# Reading an interface: a minibinder against a DUF6997 domain

The target was a DUF6997 domain-containing protein from Thiohalocapsa, possibly a single domain of the full protein.

Target sequence: MRALFPFGLLPKLSETSLLTLAHASGLMAEALGCDDSSIHMIPATGQGTYSFAFTVGQASPHALEHRDGQVEIDSVCIGIRDGRNHVIVTEAKRGPFDSIARHKLAYAVWAVRSNIPDDLPIIAVYMRVTETPHGLEFNVAECAIDDGREGLPSLHSVEVARHRRLRLRSPGG

Starting binder, 69 residues: MELTLKELIKLVLAKGMPIVVEDDDGDEDSSMKLNKEKVLERLKRIQEAYREAGGDDDDDFDFDVEDFE

In silico complex, binder last:
Amino acid sequence: MRALFPFGLLPKLSETSLLTLAHASGLMAEALGCDDSSIHMIPATGQGTYSFAFTVGQASPHALEHRDGQVEIDSVCIGIRDGRNHVIVTEAKRGPFDSIARHKLAYAVWAVRSNIPDDLPIIAVYMRVTETPHGLEFNVAECAIDDGREGLPSLHSVEVARHRRLRLRSPGG
Amino acid sequence: MELTLKELIKLVLAKGMPIVVEDDDGDEDSSMKLNKEKVLERLKRIQEAYREAGGDDDDDFDFDVEDFE
């Protein structure tokens, strides 16, 4: 069973490479409705460390805990939409679009919010990439997330606000 | 077959693969041709940002943008 090493799989490209392709091609800007002018920060692949405090569940003075947390974030960059800079936080996975890894995206947004000005909006993105006979299919979900500016954050507030399907399509297909 | 990021971008540009936006029914809503010069310009900026953050532990970026010329 040579093609199926137990875990080897398989993807011929890293998630970082797929994110890079989506940005360099202009696909991500199209998916999010961002202007063609762009300022990019690098993806925080294993090197992004954020310290933040957070509270889960019901608010309680006795349950509050401050500690350093590390959050790995697949991509943080800046784009312009509607004439304003937005910080774009992206979690990317290979495979068919199914459920959203809500906790991972929420933690990334909360970490970024803690490190940027209060008036700088965040676009939270969940991206799935699959290979099809006709090319690469990108499912890009812009999510609404309570970023904690107005109260206690909740994982239950993660909702898909907009879903776009895009392809880099092979000619003749 | 195994593709690197470099080989995939070369393939996409050489084949003229457009970005196709699909509606909810899977029909083509719009299509956009890639501009080679813009793609390479964006790629160079991404590589520079990645290197500035100390991300040279990812071999996917081990190539020069000039190799596409």
């Amino acid at each position: 069973m040579r093609a199926l090493f137990p875990f080897g799989l398989l993807p011929k490209l890293s998630e970082t490479s797929l994110l890079t392709l989506a940005h360099a091609s202009g696909l991500m800007a199209e998916a999010l409705g961002c202007d063609d002018s762009s300022i990019h920060m690098i993806p925080a692949t294993g090197q992004g460390t954020y310290s933040f405090a957070f509270t889960v569940g019901q608010a309680s003075p006795h349950a509050l805990e401050h500690r350093d947390g590390q959050v790995e974030i697949d991509s943080v960059c800046i784009g312009i939409r509607d004439g304003r800079n937005h910080v774009i936080v992206t979690e990317a996975k290979r495979g068919p679009f199914d459920s959203i890894a809500r906790h991972k995206l929420a933690y990334a947004v909360w970490a970024v919010r803690s490190n940027i000005p209060d008036d700088l909006p965040i676009i939270a993105v969940y991206m799935r990439v699959t290979e099809t006979p006709h090319g690469l299919e990108f499912n890009v979900a812009e999510c609404a997330i309570d970023d904690g500016r107005e109260g206690l954050p909740s994982l239950h507030s993660v909702e898909v606000a907009r879903h776009r399907r895009l392809r880099l399509r092979s000619p003749g297909g | 077959m195994e593709l690197t990021l470099k080989e995939l971008i070369k393939l996409v540009l050489a084949k003229g693969m457009p970005i196709v936006v699909e509606d909810d029914d899977g029909d083509e809503d719009s299509s956009m041709k890639l501009n080679k010069e813009k793609v390479l310009e964006r790629l160079k900026r991404i590589q520079e940002a990645y290197r500035e953050a100390g991300g040279d532990d990812d071999d996917d970026f081990d190539f020069d943008v000039e190799d596409f010329e």

The site combined a helical surface, including target S17, T20, L21 and A24, with a strand running from target R164 to R169. The binder laid two helices against the former and paired its first strand with the latter.

All structures and effects on binding described here came from computation, not experiment. A script chose the changes, and each design was built from and compared with the best so far, called the working design. Changes always refer to binder residues.

## 1. E2→F + I9→K + G16→R + R45→Y

All four original residues made only glancing contacts: E2 with target K12, I9 with target L21, G16 with target P171, and R45 with target I39 and H40.

Predicted binding was much weaker, and the changes were dropped. No reliable pose emerged. Putting a charge near the hydrophobic target L21 may have been costly, but the cause could not be isolated.

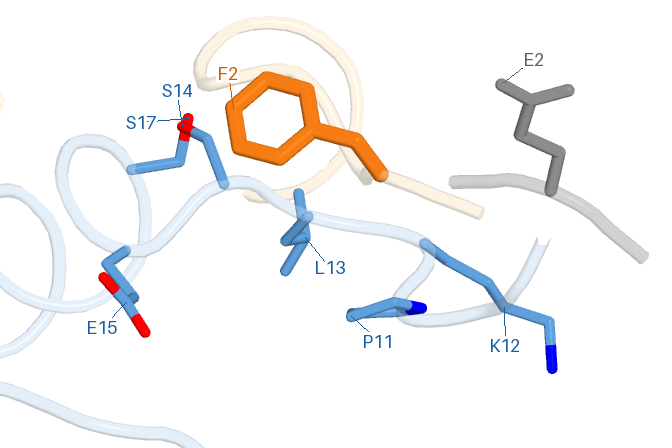
E2→F near target K12, L13 and S14, overlaid on the earlier pose, with the old side chain gray, the new one orange and target residues blue. Only one of the repeated predictions is pictured each time, with dashes for its possible hydrogen bonds; the text counts only contacts that most of the models share.

## 2. M17→R + Y50→A

M17, in the loop before the first strand, lay against target L168, R169 and S170. Y50 brushed target T16 and T45.

The pair was expected to reduce affinity sharply and was discarded. The binder shifted, R17 only grazed target M1, A50 grazed target P43, and binder P18 lost its backbone hydrogen bond to target R169. Arginine probably suited a spot between a leucine and another arginine poorly.

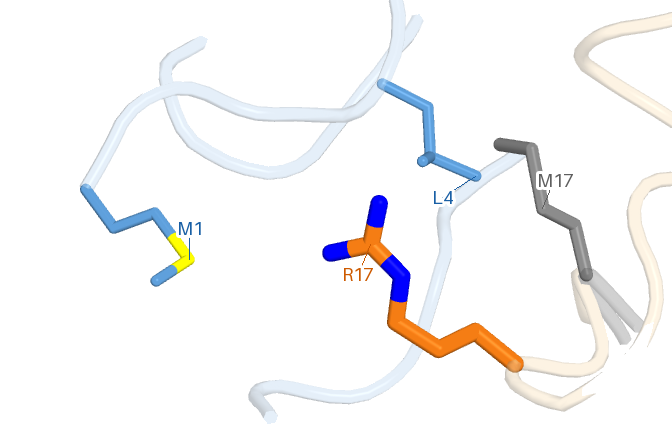
M17→R near target M1 and L4, with the old binder overlaid on the new pose.

## 3. L5→F + K15→I + K38→R + L43→R

In the first helix, L5 rested on target S17 and T20, and K15 on target P171. In the second, K38 and L43 skimmed target A24, with L43 also near target T20.

These changes were predicted to destabilize the complex severely and were not kept. The binder could not be placed with confidence. Arginine in place of L43 might have disturbed nonpolar packing between the helices.

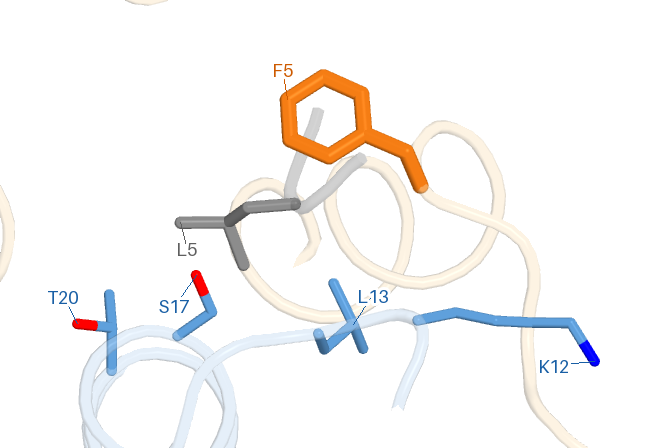
L5→F near target L13, S17 and T20, overlaid on the earlier pose.

## 4. L3→V + L5→S + G16→W + A53→G

L3 lightly touched target L13, L5 covered target S17 and T20, and G16 skimmed target P171. A53 had no steady partner.

Predicted binding was far weaker, so the working design stood. V3 gained a backbone hydrogen bond to target K12 and S5 bonded to target S17, while binder D60 lost its bond to target S14. The contacts hardly explained so large a drop. Losing a flexible loop glycine, or adding one to a helix, may have strained the fold.

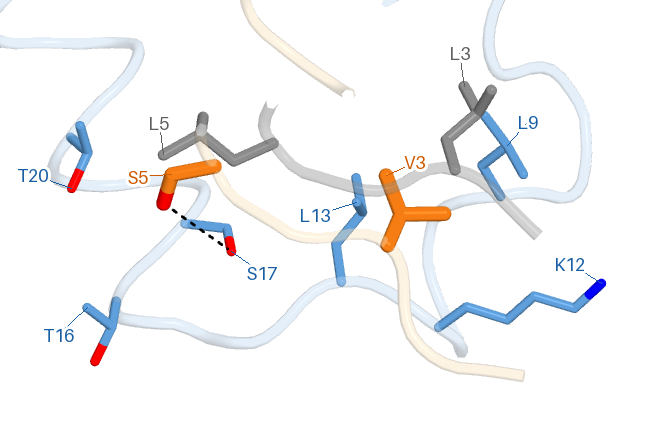
L5→S + L3→V beside target K12, L13, S17 and T20.

## 5. L3→V + R42→K + A49→Q + D60→N

L3 sat at the edge of target L13, and A49 had no lasting contact. R42 hydrogen-bonded to the backbone of target A24, and D60 to target S14 and S17.

The set was expected to reduce affinity and was dropped. Yet K42 and N60 preserved those bonds, K42 added a salt bridge to target D36, and Q49 bonded to the backbone of target M41. Binder F61 did lose target T16. Added polar contacts may earn little when they replace bonds to water.

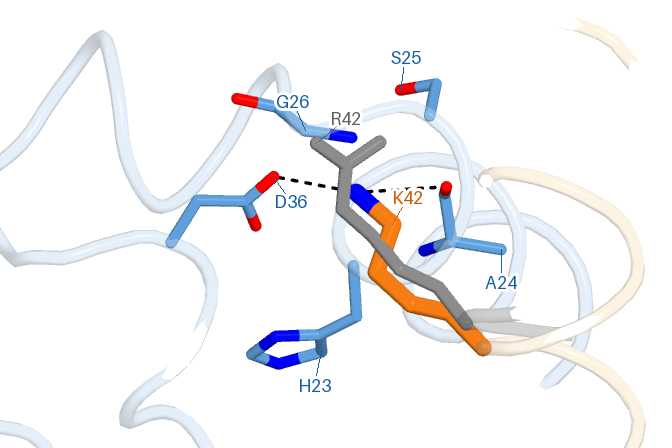
R42→K beside target A24, S25 and D36.

## 6. V20→N + A49→P + D57→L + F61→Y

V20 paired with the backbone of target R167 and leaned on target R169. F61 touched target T16 and T20, D57 grazed target Q47, and A49 had no steady partner.

Predicted binding was much weaker, and nothing carried forward. N20 retained the strand contacts and P49 met target M41, but Y61 and binder I46 both left target T20. Proline disrupts helices and asparagine favors strands less than valine does, so either could have contributed.

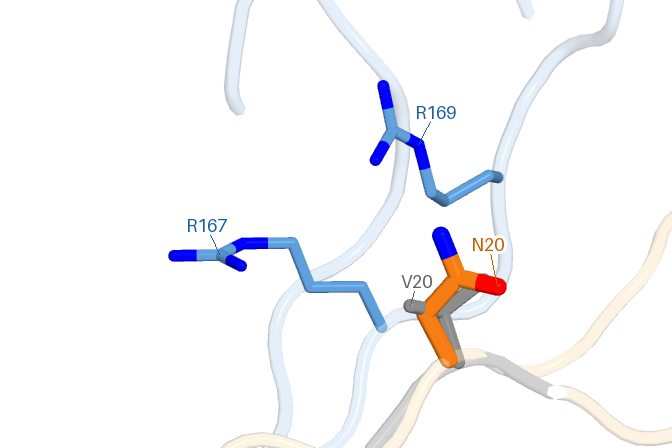
V20→N beside target R167 and R169.

## 7. D23→E + L34→R + V39→R + D60→R

L34 nestled against target S25 and L168, and V39 against target A24. D60 bonded to target S14 and S17, while D23 had no regular partner.

The combination was predicted to destabilize the complex greatly and was set aside. No dependable pose was found. Replacing the nonpolar L34 and V39 with long, charged side chains was a likely cause.

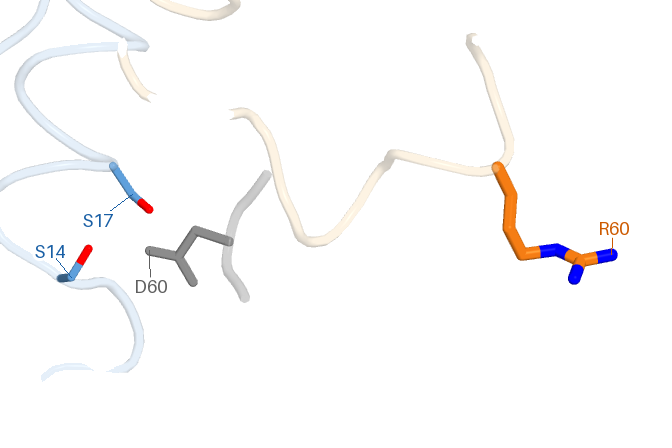
D60→R near target S14 and S17, overlaid on the earlier pose.

## 8. M17→W + E22→Y + D60→Q + F61→Y

M17 contacted target L168, R169 and S170. E22 paired with the backbone of target R165 and formed a salt bridge with target R167. D60 bonded to target S14 and S17, and F61 lay on target T16 and T20.

Predicted binding was stronger, and this became the working design. W17 kept methionine's partners and also reached target F5, G135 and P171. Y22 preserved the backbone pairing and traded the salt bridge for packing on target R167. Q60 still bonded to target S17, while Y61 made only faint contacts. Tryptophan's broad ring plausibly filled its site better, though no change was tested alone.

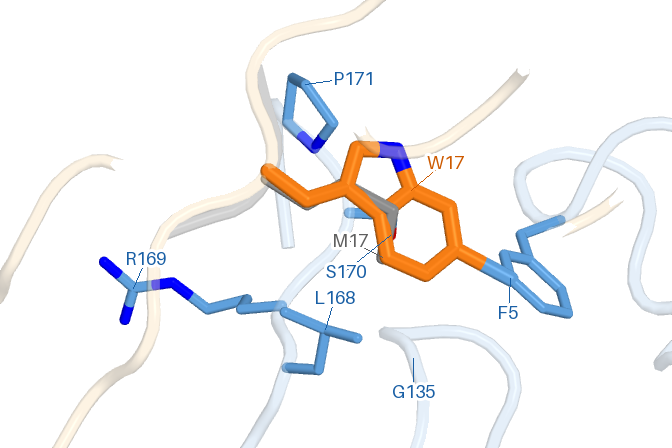
M17→W among target F5, G135, L168, R169, S170 and P171.

## 9. W17→H + V20→W + R42→N + L43→I

W17 spanned the patch around target L168, and V20 paired with target R167. R42 and L43 both touched target A24, and R42 now also formed a salt bridge with target D36.

These changes were expected to reduce affinity drastically and were discarded. No trustworthy pose remained. Histidine offers less nonpolar surface than tryptophan, and asparagine lacks arginine's reach and charge, so several supports may have gone together.

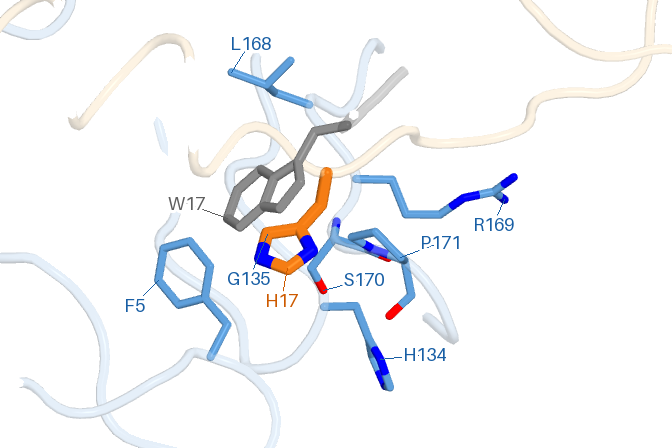
W17→H near target F5, G135, L168 and P171, overlaid on the earlier pose.

## 10. L5→W + K15→E + I19→A + V20→S

L5 lay on target S17 and T20, and K15 on target P171. In the strand, I19 contacted target S25 and L27, while V20 met target R167 and R169.

Predicted binding was far weaker, leaving the working design unchanged. W5 and E15 kept the old partners, but A19 touched only target L168. S20 hydrogen-bonded to target R169, which lost its salt bridge with binder E28. Shrinking two branched residues probably cost both packing and strand stability.

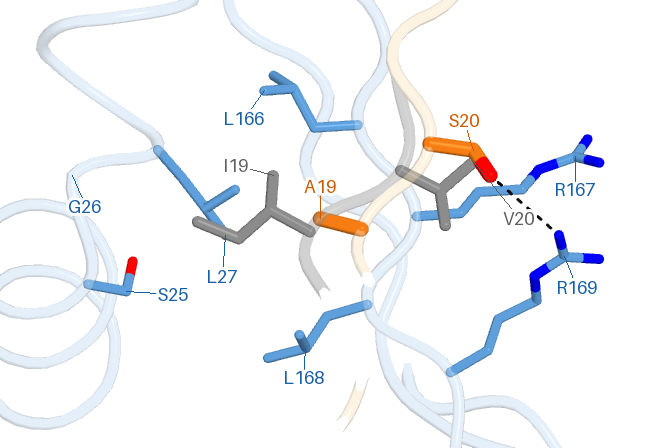
I19→A + V20→S beside target S25, L27, R167, L168 and R169.

## 11. L8→F + I19→V + R45→N + Q60→T

L8 loosely touched several target residues, including L13 and L21, and I19 rested on target S25 and L27. R45 bonded to the backbone of target S37, and Q60 to target S17.

The set was predicted to destabilize the complex markedly and was dropped. The pose moved. F8 met target L21, and V19 exchanged target S25 for L166, while N45 and T60 lost their hydrogen bonds. The shorter side chains may have lacked the necessary reach.

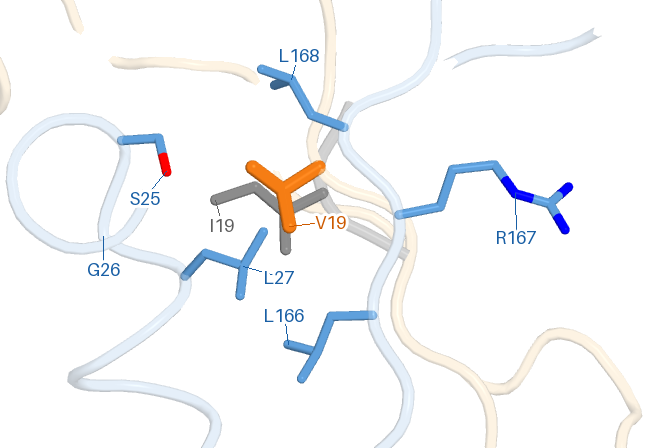
I19→V among target S25, L27, L166 and L168.

## 12. L5→S + P18→V

L5 sat against target S17 and T20. P18, at the start of the strand, made a backbone hydrogen bond with target R169.

This pair was expected to enhance affinity and joined the working design. Both new residues kept the old contacts. Binder L3 gained a backbone bond to target K12, and binder L8 settled onto target S17, although contacts with target P171 and the bond from binder Q60 to target S17 disappeared. Serine may have let the helix sit closer, and valine suits a strand better than proline. Neither could take sole credit, and L5→S had also appeared in the much weaker prediction for design 4.

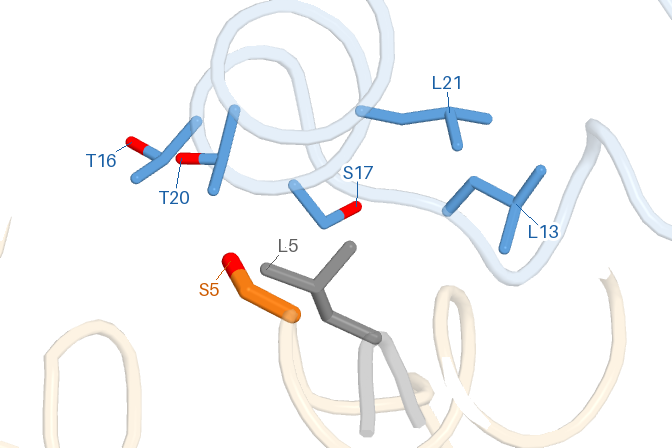
L5→S beside target L13, S17, T20 and L21.

## 13. V12→Y + W17→F + V18→D + V20→W

V12 touched target L21, and W17 covered target G135, L136 and L168 through S170. V18 and V20 paired with the backbones of target R169 and R167, respectively.

Predicted binding was much weaker, and the changes were abandoned. The strand pairing survived and Y12 extended to target F5 and L168, but F17 merely grazed target L168. The larger tyrosine may have crowded the site tryptophan had filled, with the smaller phenylalanine unable to compensate.

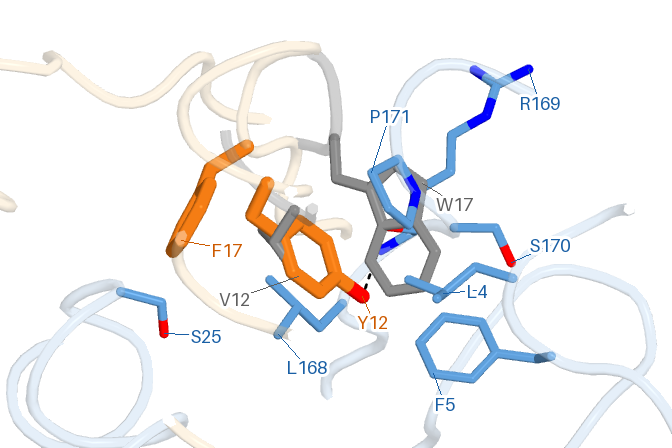
W17→F + V12→Y near target F5, L168 and R169, with the old binder overlaid on the new pose.

## 14. L3→M + G16→K

L3 bonded to the backbone of target K12 and lay against target L13. G16 only brushed target P171.

Predicted binding was essentially unchanged, so the working design was retained. M3 kept both contacts and added target L9, while K16 remained peripheral. A backbone bond can survive a side-chain swap, and methionine is a close nonpolar substitute for leucine.

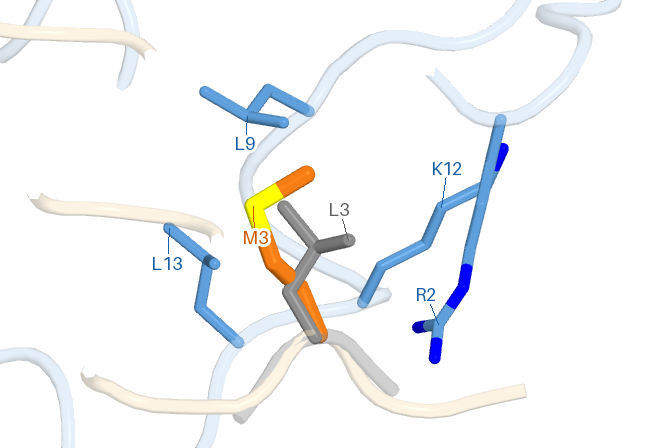
L3→M beside target L9, K12 and L13.

## 15. K15→N + G55→L

K15 now only skimmed target P171, and G55, in a loop, had no steady contact.

The pair was predicted to destabilize the complex and was not adopted. Both replacements stayed marginal, but binder I9 lost target L21 and binder Y22 lost a hydrogen bond to target R169. The effect may have been indirect, through the binder's shape.

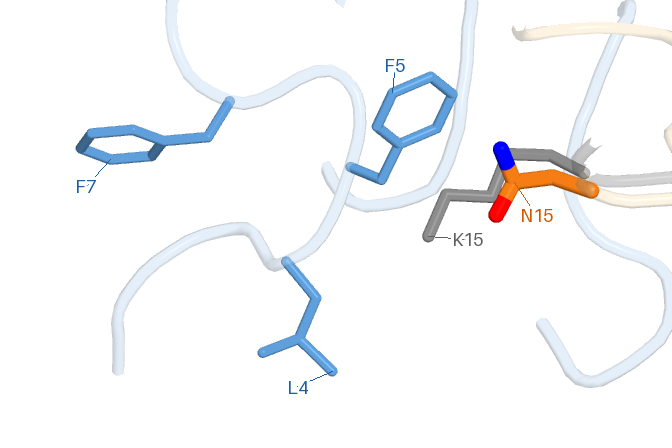
K15→N near target L4, F5 and F7.

## 16. V18→S + Y50→A

V18 paired with the backbone of target R169, and Y50 rested on target P43.

Predicted binding was weaker, and both changes were dropped. The two contacts persisted, although binder I19 slid from target S25 to G26. Serine may have supported the strand less well, and alanine offered proline less surface than an aromatic ring.

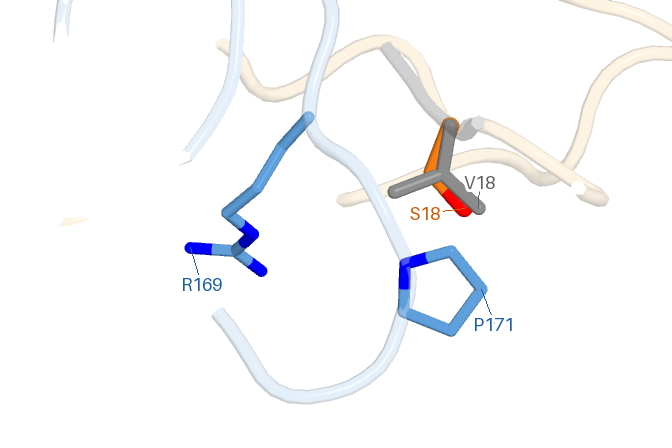
V18→S beside target R169 and P171.

## 17. V18→Y + Y22→Q + Y50→D + Y61→W

V18 bonded to target R169. Y22 lay along target R165 and R167 and hydrogen-bonded to target R169. Y50 and Y61 both touched target P43.

The set was expected to reduce affinity and was left behind. Y18 added packing on target R169 through P171, and Q22 bonded to target R167. However, D50 and W61 both left target P43, and binder E28 lost its salt bridge to target R169. Those losses perhaps outweighed the gains.

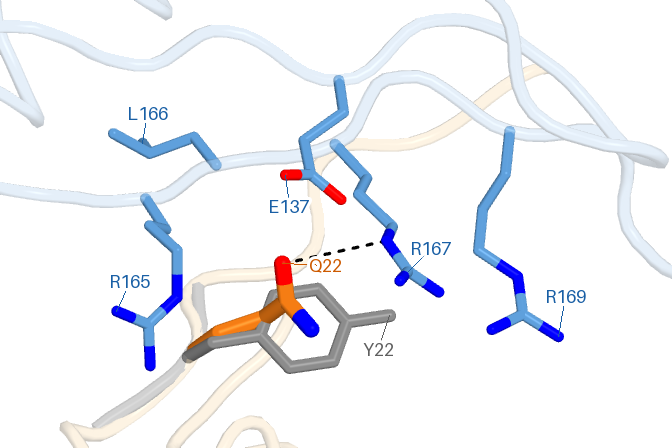
Y22→Q beside target R165, R167 and R169.

## 18. I9→L + V18→S

I9 contacted target T20 and L21, while V18 made its backbone bond with target R169.

Predicted binding was weaker, so the working design stayed. L9 exchanged target T20 for A24, and S18 kept the bond, but binder V12 lost target L21 and binder W17 lost target L136. A second decline with V18→S hinted that valine suited this position better, though serine was never tested alone.

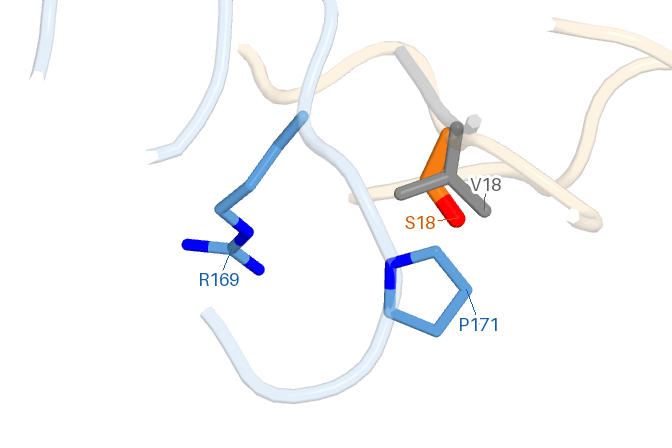
V18→S next to target R169 and P171.

## The final design and what the target favors

Design 12 was the best overall, carrying L5→S + M17→W + P18→V + E22→Y + D60→Q + F61→Y. Its modelled interface was confident, and its predicted binding was much stronger than that of the starting binder.

Final sequence: MELTSKELIKLVLAKGWVIVVYDDDGDEDSSMKLNKEKVLERLKRIQEAYREAGGDDDDQYDFDVEDFE

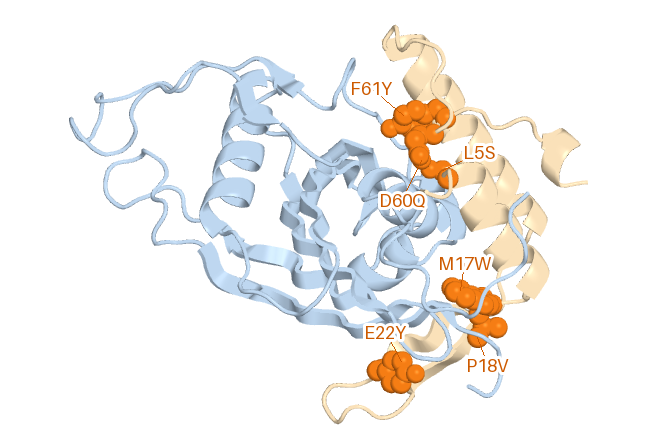
The final complex, with the target pale blue, the binder pale orange and the side chains that differ from the start shown as orange spheres.

Because changes came in groups, the preferences at individual positions remain inferences. The predictions favored a binder strand paired with target R165, R167 and R169, with branched, nonpolar residues at positions 18 to 21, notably isoleucine at 19 against target S25, L27 and L168. They also favored tryptophan at binder position 17, beside target L136 and L168, and accommodated tyrosine at 22 along the target's arginines, with binder E28 supplying a salt bridge.

On the helical surface, the predictions favored nonpolar binder residues at 8, 9 and 12 around target L21, and at 34, 39 and 43 around target A24 and S25. Serine sufficed at binder position 5, and either leucine or methionine at 3. Binder R42 and R45 had the length to hydrogen-bond to the target backbone, while tyrosines at 50 and 61 covered target P43.

The predictions disfavored designs that put charges into the nonpolar positions, shrank residues 17 or 19, or placed proline in the second helix. Extra hydrogen bonds or salt bridges were no guarantee of stronger predicted binding.